The target was a rhodanese-related sulfurtransferase from Streptococcus.

Target sequence: MSPITLTGWLLLVGIVGYYTWNYFSFRRMAKQVDNDTFKDLMRQGQLIDLREPAAYRNKHILGARNFPAQQFEAAIKGLRKDKPVLIYENMRPQYRVRAVRLLKKAGFEAVYVLKDGIDYWDGKVK

Starting nanobody, numbered sequentially along the chain: QVQLVESGGGSVQAGGSLRLSCAASGSTFNLAGMGWYRQAPGKQRELVAAILSERISLYADFVKGRFTISRDNAKNTVYLQMNSLKPEDTAVYYCKALSASSPDFSDVYAYWGQGTQVTVSS

Modelled complex:
């Protein structure tokens, strides 16, 4: 096997391995849960609204803090890593994937996403 | 897709101890958490304890350090050690597992065990 052919195979294996690892790692952390599960976890967790401040002021889940996308990476530095993080936005995904990736990068182990967003939330709001 | 088998329930005197076990089988590739709920007569089902990762466990306020949740990751089995049991702990205890059902930013579904009776006598 030529040195060029061997080098090509090693690069391919490395690339495939990298993307496979990232895919499975992200899947383990990207947990979309229903309203009932979210309610149970949020009572002892850190509840975060990803939407713009105007939407948050108009209506938000009771007890939520507003971490909009532009402030998110700085704002999560104030969160505890020994408690779960529960995030939501509108039903249509916009920021949740980036938010989960940033939380994973920062070392958060338990991150849950409200599946249908605040649009279909049946719990308390403010 | 996920089957939960509970064991360890029974009757004890107040101040006694029980250890509940819940083994998960089937499609357990993406378990997102496991925990215990209880339902006493005339009350709604309530969370008792959950284990969300190796370092993150949650306990209801009424537990007050009396119960400990633990997990054997290799066997997908969760334990609830219940010490200093009180008559008000009398309930059916249910195991719950959260398991992913689809790829890429997966939805997570709840699966429930059959329940096991815990009875604490005065």
């Amino acid at each position: 096997m030529s040195p060029i052919t061997l080098t090509g195979w090693l690069l391919l294996v490395g690339i495939v391995g990298y993307y496979t690892w990232n895919y499975f790692s992200f899947r383990r952390m990207a947990k979309q849960v229903d309203n009932d599960t979210f309610k149970d976890l949020m009572r002892q967790g850190q509840l975060i609204d990803l939407r713009e401040p105007a939407a948050y002021r108009n209506k938000h889940i009771l007890g939520a803090r507003n971490f909009p996308a532009q402030q998110f990476e700085a704002a999560i530095k104030g969160l505890r890593k020994d408690k779960p993080v529960l995030i939501y936005e509108n039903m249509r995904p916009q920021y949740r994937v980036r938010a989960v990736r940033l939380l994973k990068k920062a070392g958060f182990e338990a991150v849950y996403v409200l599946k249908d967003g605040i649009d279909y939330w049946d719990g308390k709001v403010k | 897709q996920v089957q939960l088998v509970e064991s360890g329930g029974g009757s004890v005197q107040a101040g006694g101890s029980l250890r509940l076990s819940c083994a998960a089988s089937g499609s357990t590739f993406n378990l997102a958490g496991m925990g215990w709920y209880r339902q006493a007569p005339g009350k709604q089902r309530e969370l008792v304890a959950a284990i969300l990762s190796e370092r993150i466990s949650l306990y209801a306020d009424f537990v007050k350090g009396r119960f400990t949740i633990s997990r054997d990751n290799a066997k997908n089995t969760v334990y609830l050690q219940m010490n200093s049991l009180k008559p008000e702990d009398t309930a059916v205890y249910y195991c719950k597992a959260l398991s992913a059902s689809s790829p890429d930013f997966s939805d997570v579904y709840a699966y429930w065990g059959q329940g096991t009776q815990v009875t604490v006598s005065s």

All structures and binding effects described here, however plausible, were computed rather than measured.

The first design made Leu52Phe + Val108Ile in the starting nanobody. Leu52, in CDR2, lay against the target's Leu41, Pro84, Ala110 and Tyr112, while Val108, in CDR3, touched target Lys31 and Val33 and paired backbones with Gln32. Predicted affinity decreased sharply. Both replacements kept those contacts, but polar links to target Glu109, Thr37 and Gln32 disappeared elsewhere. The added bulk may have disturbed a close fit.

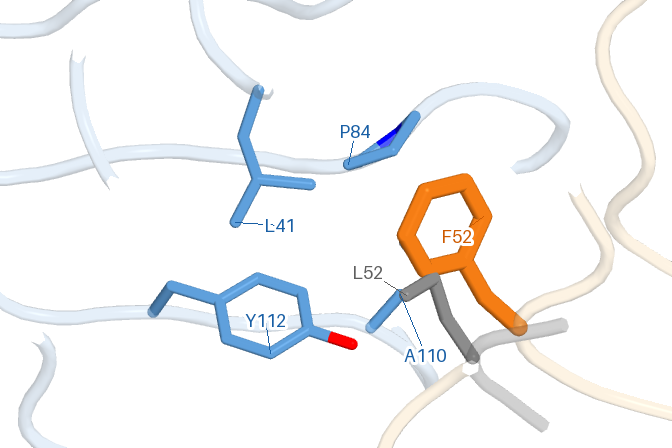
Leu52Phe beside target Leu41, Pro84, Ala110 and Tyr112, with the old side chain gray, the new one orange and target residues blue. In every panel, a dashed line is a polar contact in that particular model; some don't hold up in repeat predictions, and the text doesn't count them.

Asn30Trp + Ser53Leu changed a CDR1 residue that grazed target Arg28 and a CDR2 serine hydrogen-bonded to target Glu109. This was a far poorer predicted binder than the parent, still the starting sequence. No reliable complex was modelled. Leucine cannot supply serine's hydroxyl bond, although the large tryptophan could also have been responsible.

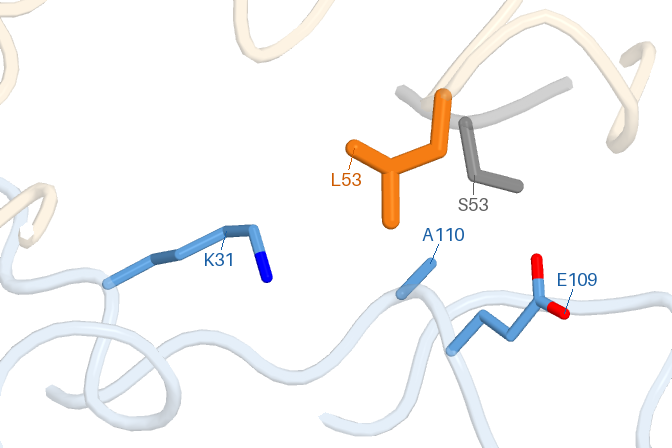
Ser53Leu with target Lys31, Glu109 and Ala110.

In Tyr59Phe + Phe105Met, the CDR2 tyrosine had bonded to target Gln44 through its backbone, and the CDR3 phenylalanine had only brushed target Ala30. The pair was predicted to be neutral and was not kept. Phe59 preserved the bond, which needs no hydroxyl, and Met105 found no lasting partner.

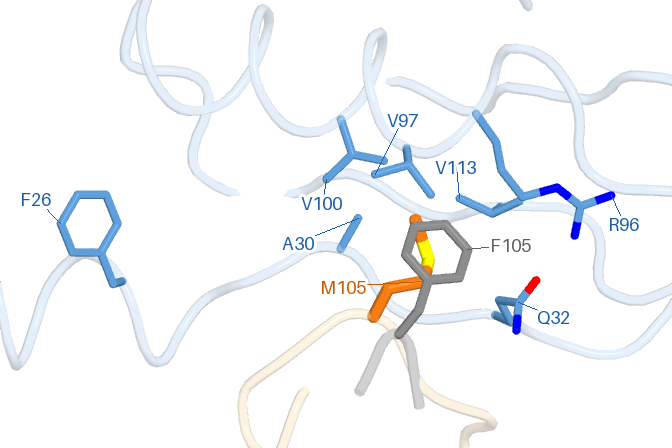
Phe105Met with target residues including Phe26, Ala30 and Gln32.

Arg55His + Phe105Leu replaced the same phenylalanine along with a CDR2 arginine that formed a salt bridge to target Glu109. Predicted affinity was essentially unchanged, and the parent stayed. His55 packed against Glu109 and hydrogen-bonded to it, apparently an adequate substitute for the charge pair. Leu105 skimmed target Arg27 and Ala30.

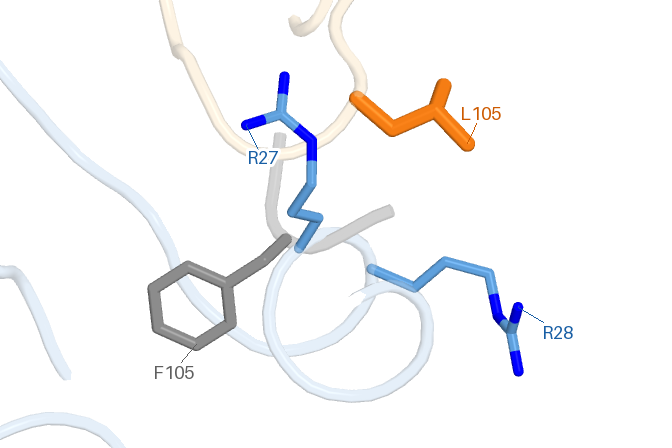
Phe105Leu near target Arg27 and Arg28, with the parent overlaid on the new pose.

Asn30Ala + Ile56Thr shortened the residue near target Arg28 and added polarity in CDR2, where Ile56 rested on target Asp82 and Ala110. The design was inferior by the score. Ala30 made no stable contact, and Thr56 touched target Lys83 and Ala110. Reduced hydrophobic packing at position 56 was a plausible cause, though neither mutation was tested alone.

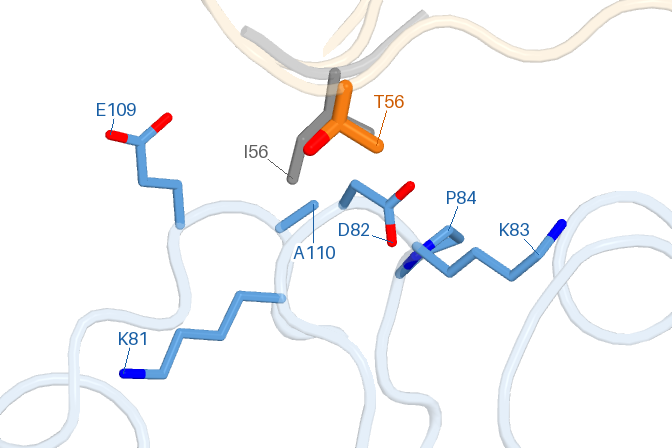
Ile56Thr among target residues including Asp82, Lys83 and Ala110.

Ser106Asn + Asp107Gly altered neighbors in CDR3. Ser106 had paired backbones with target Gln32, while Asp107 had hydrogen-bonded to Gln32 and formed a salt bridge with target Lys115. The design scored about level with the parent and was set aside. Gly107 retained only glancing contacts, but Asn106 bonded to target Arg27, and the binder's Phe105 gained contacts with target Phe24 and Arg27. These gains may have offset the losses.

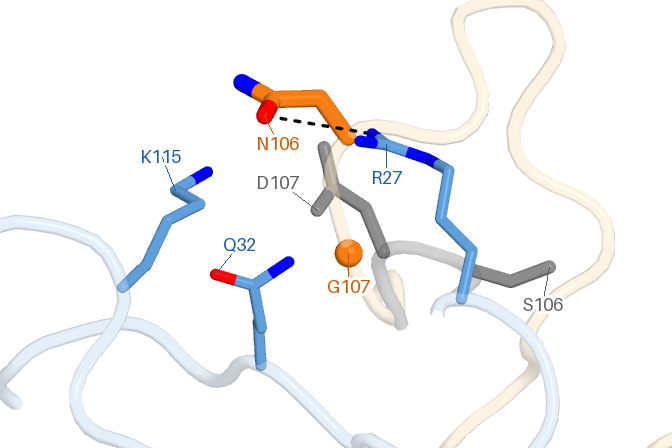
Ser106Asn + Asp107Gly near target Arg27, Gln32 and Lys115, with the parent overlaid on the new pose.

Earlier in CDR3, Ser102Asp + Asp104Phe replaced a serine with no regular partner and an aspartate that just reached target Tyr23 and Arg27. Predicted affinity increased, and this design became the parent. Asp102 had no stable contact either, Phe104 grazed target Phe24, and the binder's Ser106 gained a hydrogen bond to the backbone of target Ala30. The mutated residues' own contacts explained little, so the benefit may have come through loop shape.

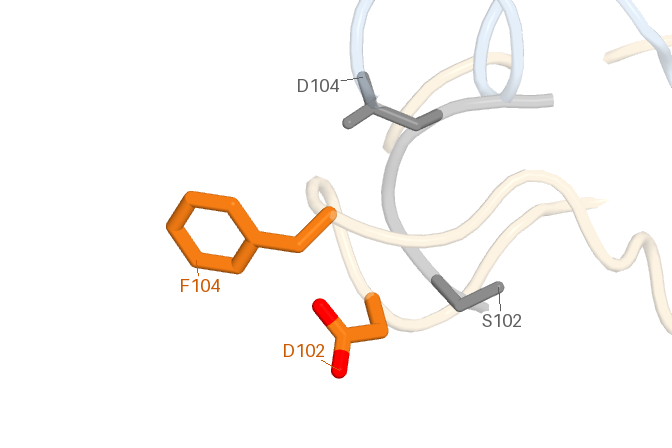
Ser102Asp + Asp104Phe, with the previous binder overlaid on the new pose.

Ser53Phe + Leu98Ser exchanged the serine bonded to target Glu109 for an aromatic ring and shortened the CDR3 leucine resting on target Thr37. The combination was predicted to be strongly deleterious. The binder could not be placed with confidence, leaving crowding at position 53 and lost packing at 98 as conjectures.

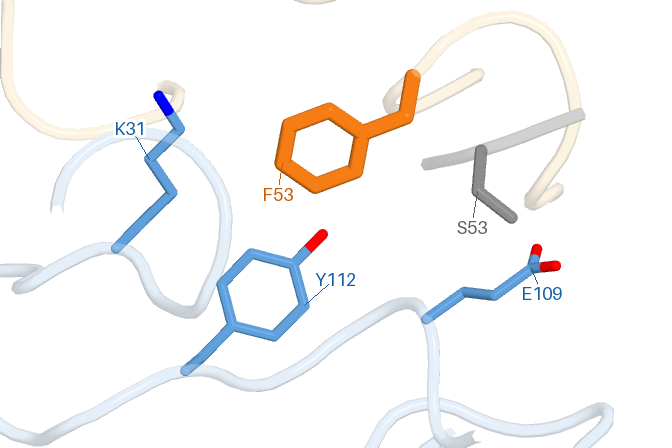
Ser53Phe with target Lys31, Glu109 and Tyr112.

Ser53Glu + Leu98Glu put acids at those same positions, opposite target Glu109 and Thr37. By the score, it was far inferior to the parent. Again no dependable pose emerged. Repulsion between Glu53 and target Glu109 was conceivable, but designs with uncharged residues at 53 had also fared badly, so size or the missing hydroxyl offered a more general explanation.

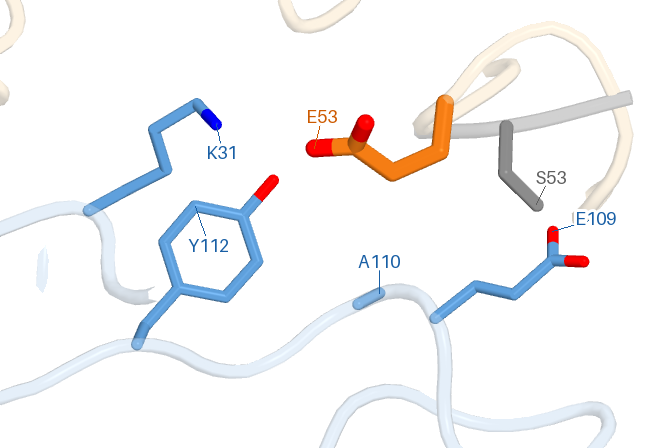
Ser53Glu with target Lys31, Glu109, Ala110 and Tyr112.

Arg55His + Leu58Ser revisited the arginine paired with target Glu109 and changed a CDR2 leucine lying against target Gln44 and Pro84. The result was a poorer predicted binder. His55 still bonded to Glu109. Ser58 hydrogen-bonded to Gln44 but no longer reached Pro84, and the binder's Leu52 lost target Ala110 and Tyr112. Because Arg55His had appeared in a neutral design, the loss of nonpolar bulk at 58 was the likelier cause.

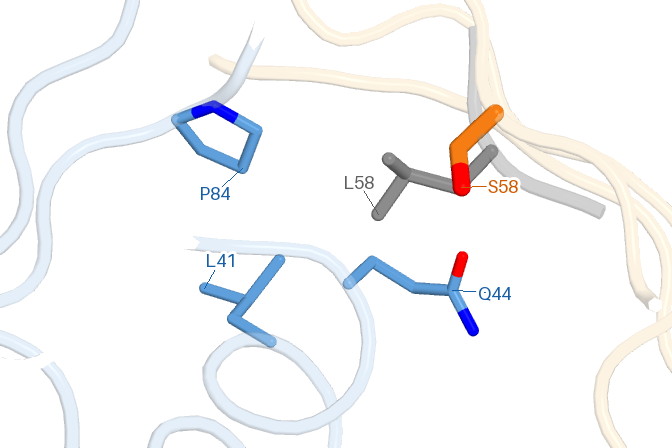
Leu58Ser with target Leu41, Gln44 and Pro84.

Leu58Thr + Tyr59Lys changed that leucine together with its neighbor, whose backbone bonded to target Gln44. A large decrease in predicted affinity followed. Thr58 touched Gln44 but not target Pro84, and Lys59 scarcely reached Gln44, although the binder's Phe104 settled against target Phe24. A small polar residue at 58 again seemed a poor match for the proline ring, and the lysine may have added to the cost.

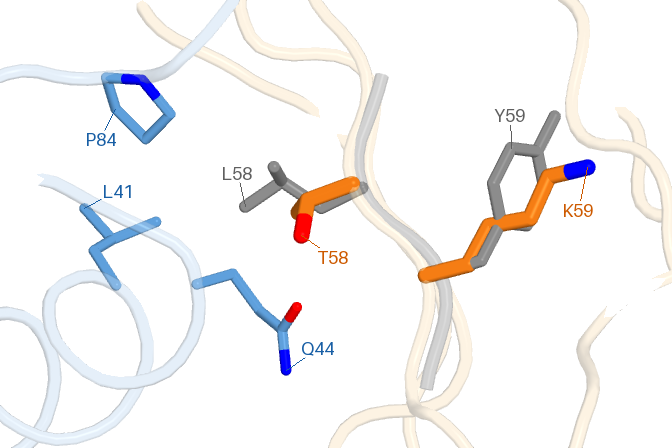
Leu58Thr + Tyr59Lys with target Leu41, Gln44 and Pro84.

Pro103Leu + Asp107Ser removed a CDR3 proline whose backbone bonded to target Arg28, plus the aspartate engaging target Gln32 and Lys115. These mutations were predicted to be deleterious together. The pose shifted, with Leu103 meeting Gln32, Ser107 left without a steady partner, and the binder's Ala100 and Ser101 contacting target Lys31 and Gln32, respectively. The rearranged loop presumably fitted less well.

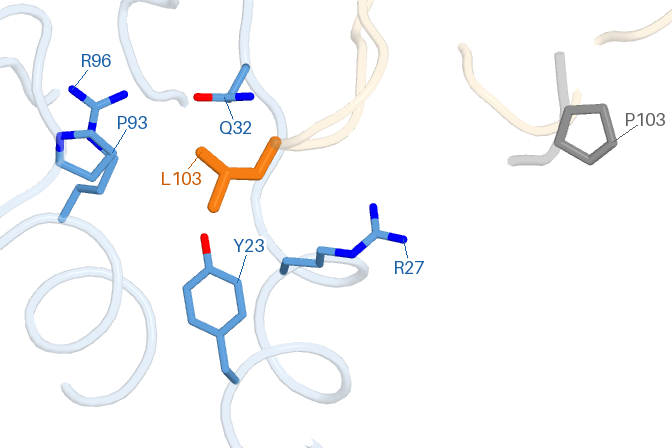
Pro103Leu near target residues including Arg27 and Gln32, with the parent overlaid on the new pose.

Leu58Ile + Ser106Ala swapped the leucine on target Gln44 and Pro84 for its isomer and trimmed a serine that, in this parent, bonded to target Arg27, Ala30 and Gln32. The design was a better predicted binder and was carried forward as the parent. Ile58 kept both contacts, while Ala106 packed against target Arg28 and retained the backbone pairing with Gln32. The binder's Tyr59 lost its bond to target Gln44, and its Lys96 lost a salt bridge to target Asp40. Improved nonpolar packing at either mutated site may have outweighed those losses.

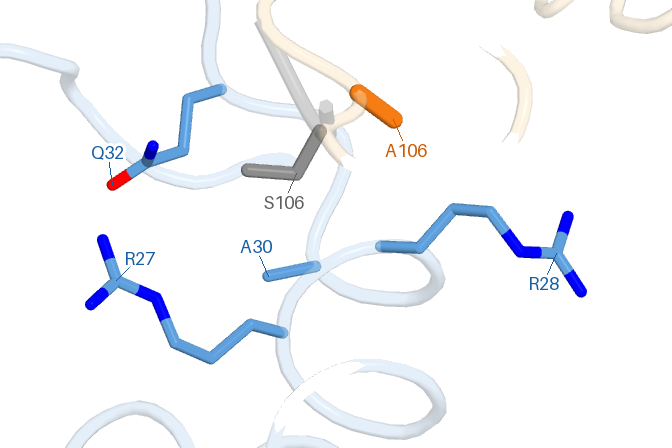
Ser106Ala with target Arg27, Arg28, Ala30 and Gln32.

Ser53Thr + Asp107Leu added a methyl group beside target Glu109 and removed the charge from the partner of target Gln32 and Lys115. Predicted affinity decreased. Thr53 kept the Glu109 hydrogen bond and also touched target Ala110, whereas Leu107 lay against Gln32 and Lys115 without polar bonds. The binder's Ala32 and Pro103 lost their backbone bonds to the target. Either crowding at 53 or uncompensated polar losses at 107 could have been responsible.

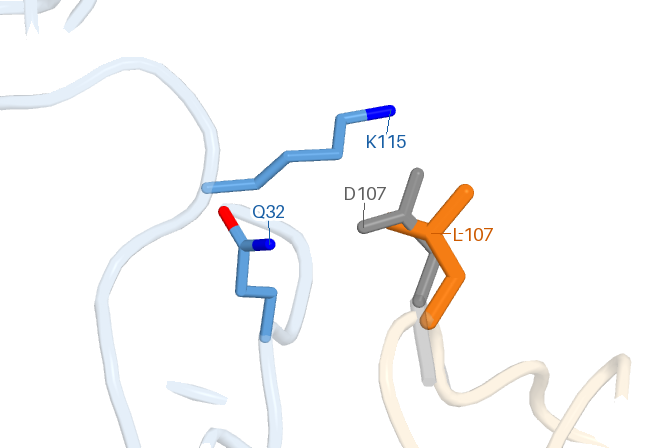
Asp107Leu with target Gln32 and Lys115.

Ala32Val + Pro103Gly enlarged a CDR1 alanine that touched target Lys31 and bonded through its backbone to Tyr112, and replaced the proline linked to target Arg28. The change was predicted to be neutral, so the parent stood. Val32 kept Lys31 but lost the Tyr112 bond, and Gly103 paired backbones with Arg28. New CDR3 contacts, including a salt bridge from Asp102 to target Arg27, perhaps balanced losses at target Thr37, Glu109 and Ala110.

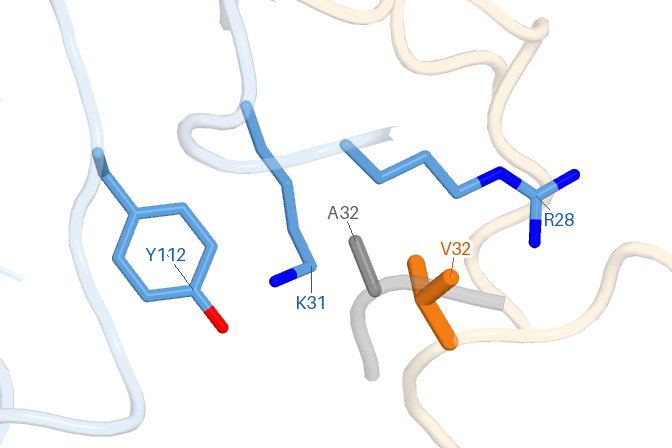
Ala32Val with target Arg28, Lys31 and Tyr112.

The best design overall carried Leu58Ile + Ser102Asp + Asp104Phe + Ser106Ala. It was superior to the starting nanobody by the score, and its interface was modelled with confidence.

Final sequence: QVQLVESGGGSVQAGGSLRLSCAASGSTFNLAGMGWYRQAPGKQRELVAAILSERISIYADFVKGRFTISRDNAKNTVYLQMNSLKPEDTAVYYCKALSASDPFFADVYAYWGQGTQVTVSS

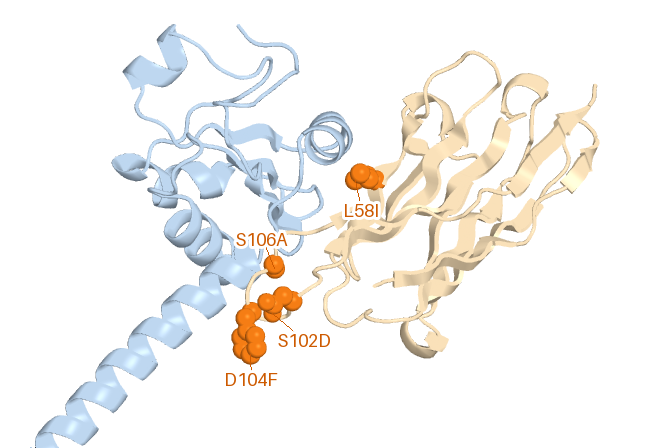
The final complex, with the target pale blue, the binder pale orange and side chains that differ from the start as orange spheres.

The predictions favored a binder with closely fitting aliphatic side chains in CDR2: Leu52 against target Leu41, Pro84, Ala110 and Tyr112, Ile56 beside Ala110, and isoleucine or leucine at 58 reaching Pro84. Target Glu109 was best served by a small hydrogen-bonding serine at 53, with arginine or histidine at 55. The binder's Ala32 met target Lys31 and Tyr112, its framework Tyr37 bonded to target Asp40, and its Lys96 and Leu98 engaged target Thr37.

In CDR3, the favored arrangement paired the backbones of Ala106 and Val108 with target Gln32 and included Asp102 and Phe104, despite their sparse contacts. Asp107 opposite target Lys115 was worth keeping, since its removal was neutral only in the design that gained bonds to target Arg27. Position 105 tolerated other hydrophobic residues. With the caution that every mutation was tested in a pair, the predictions argued against larger residues at 53, added bulk at 52 and 108 together, and polar replacements at 56, 58 or 98.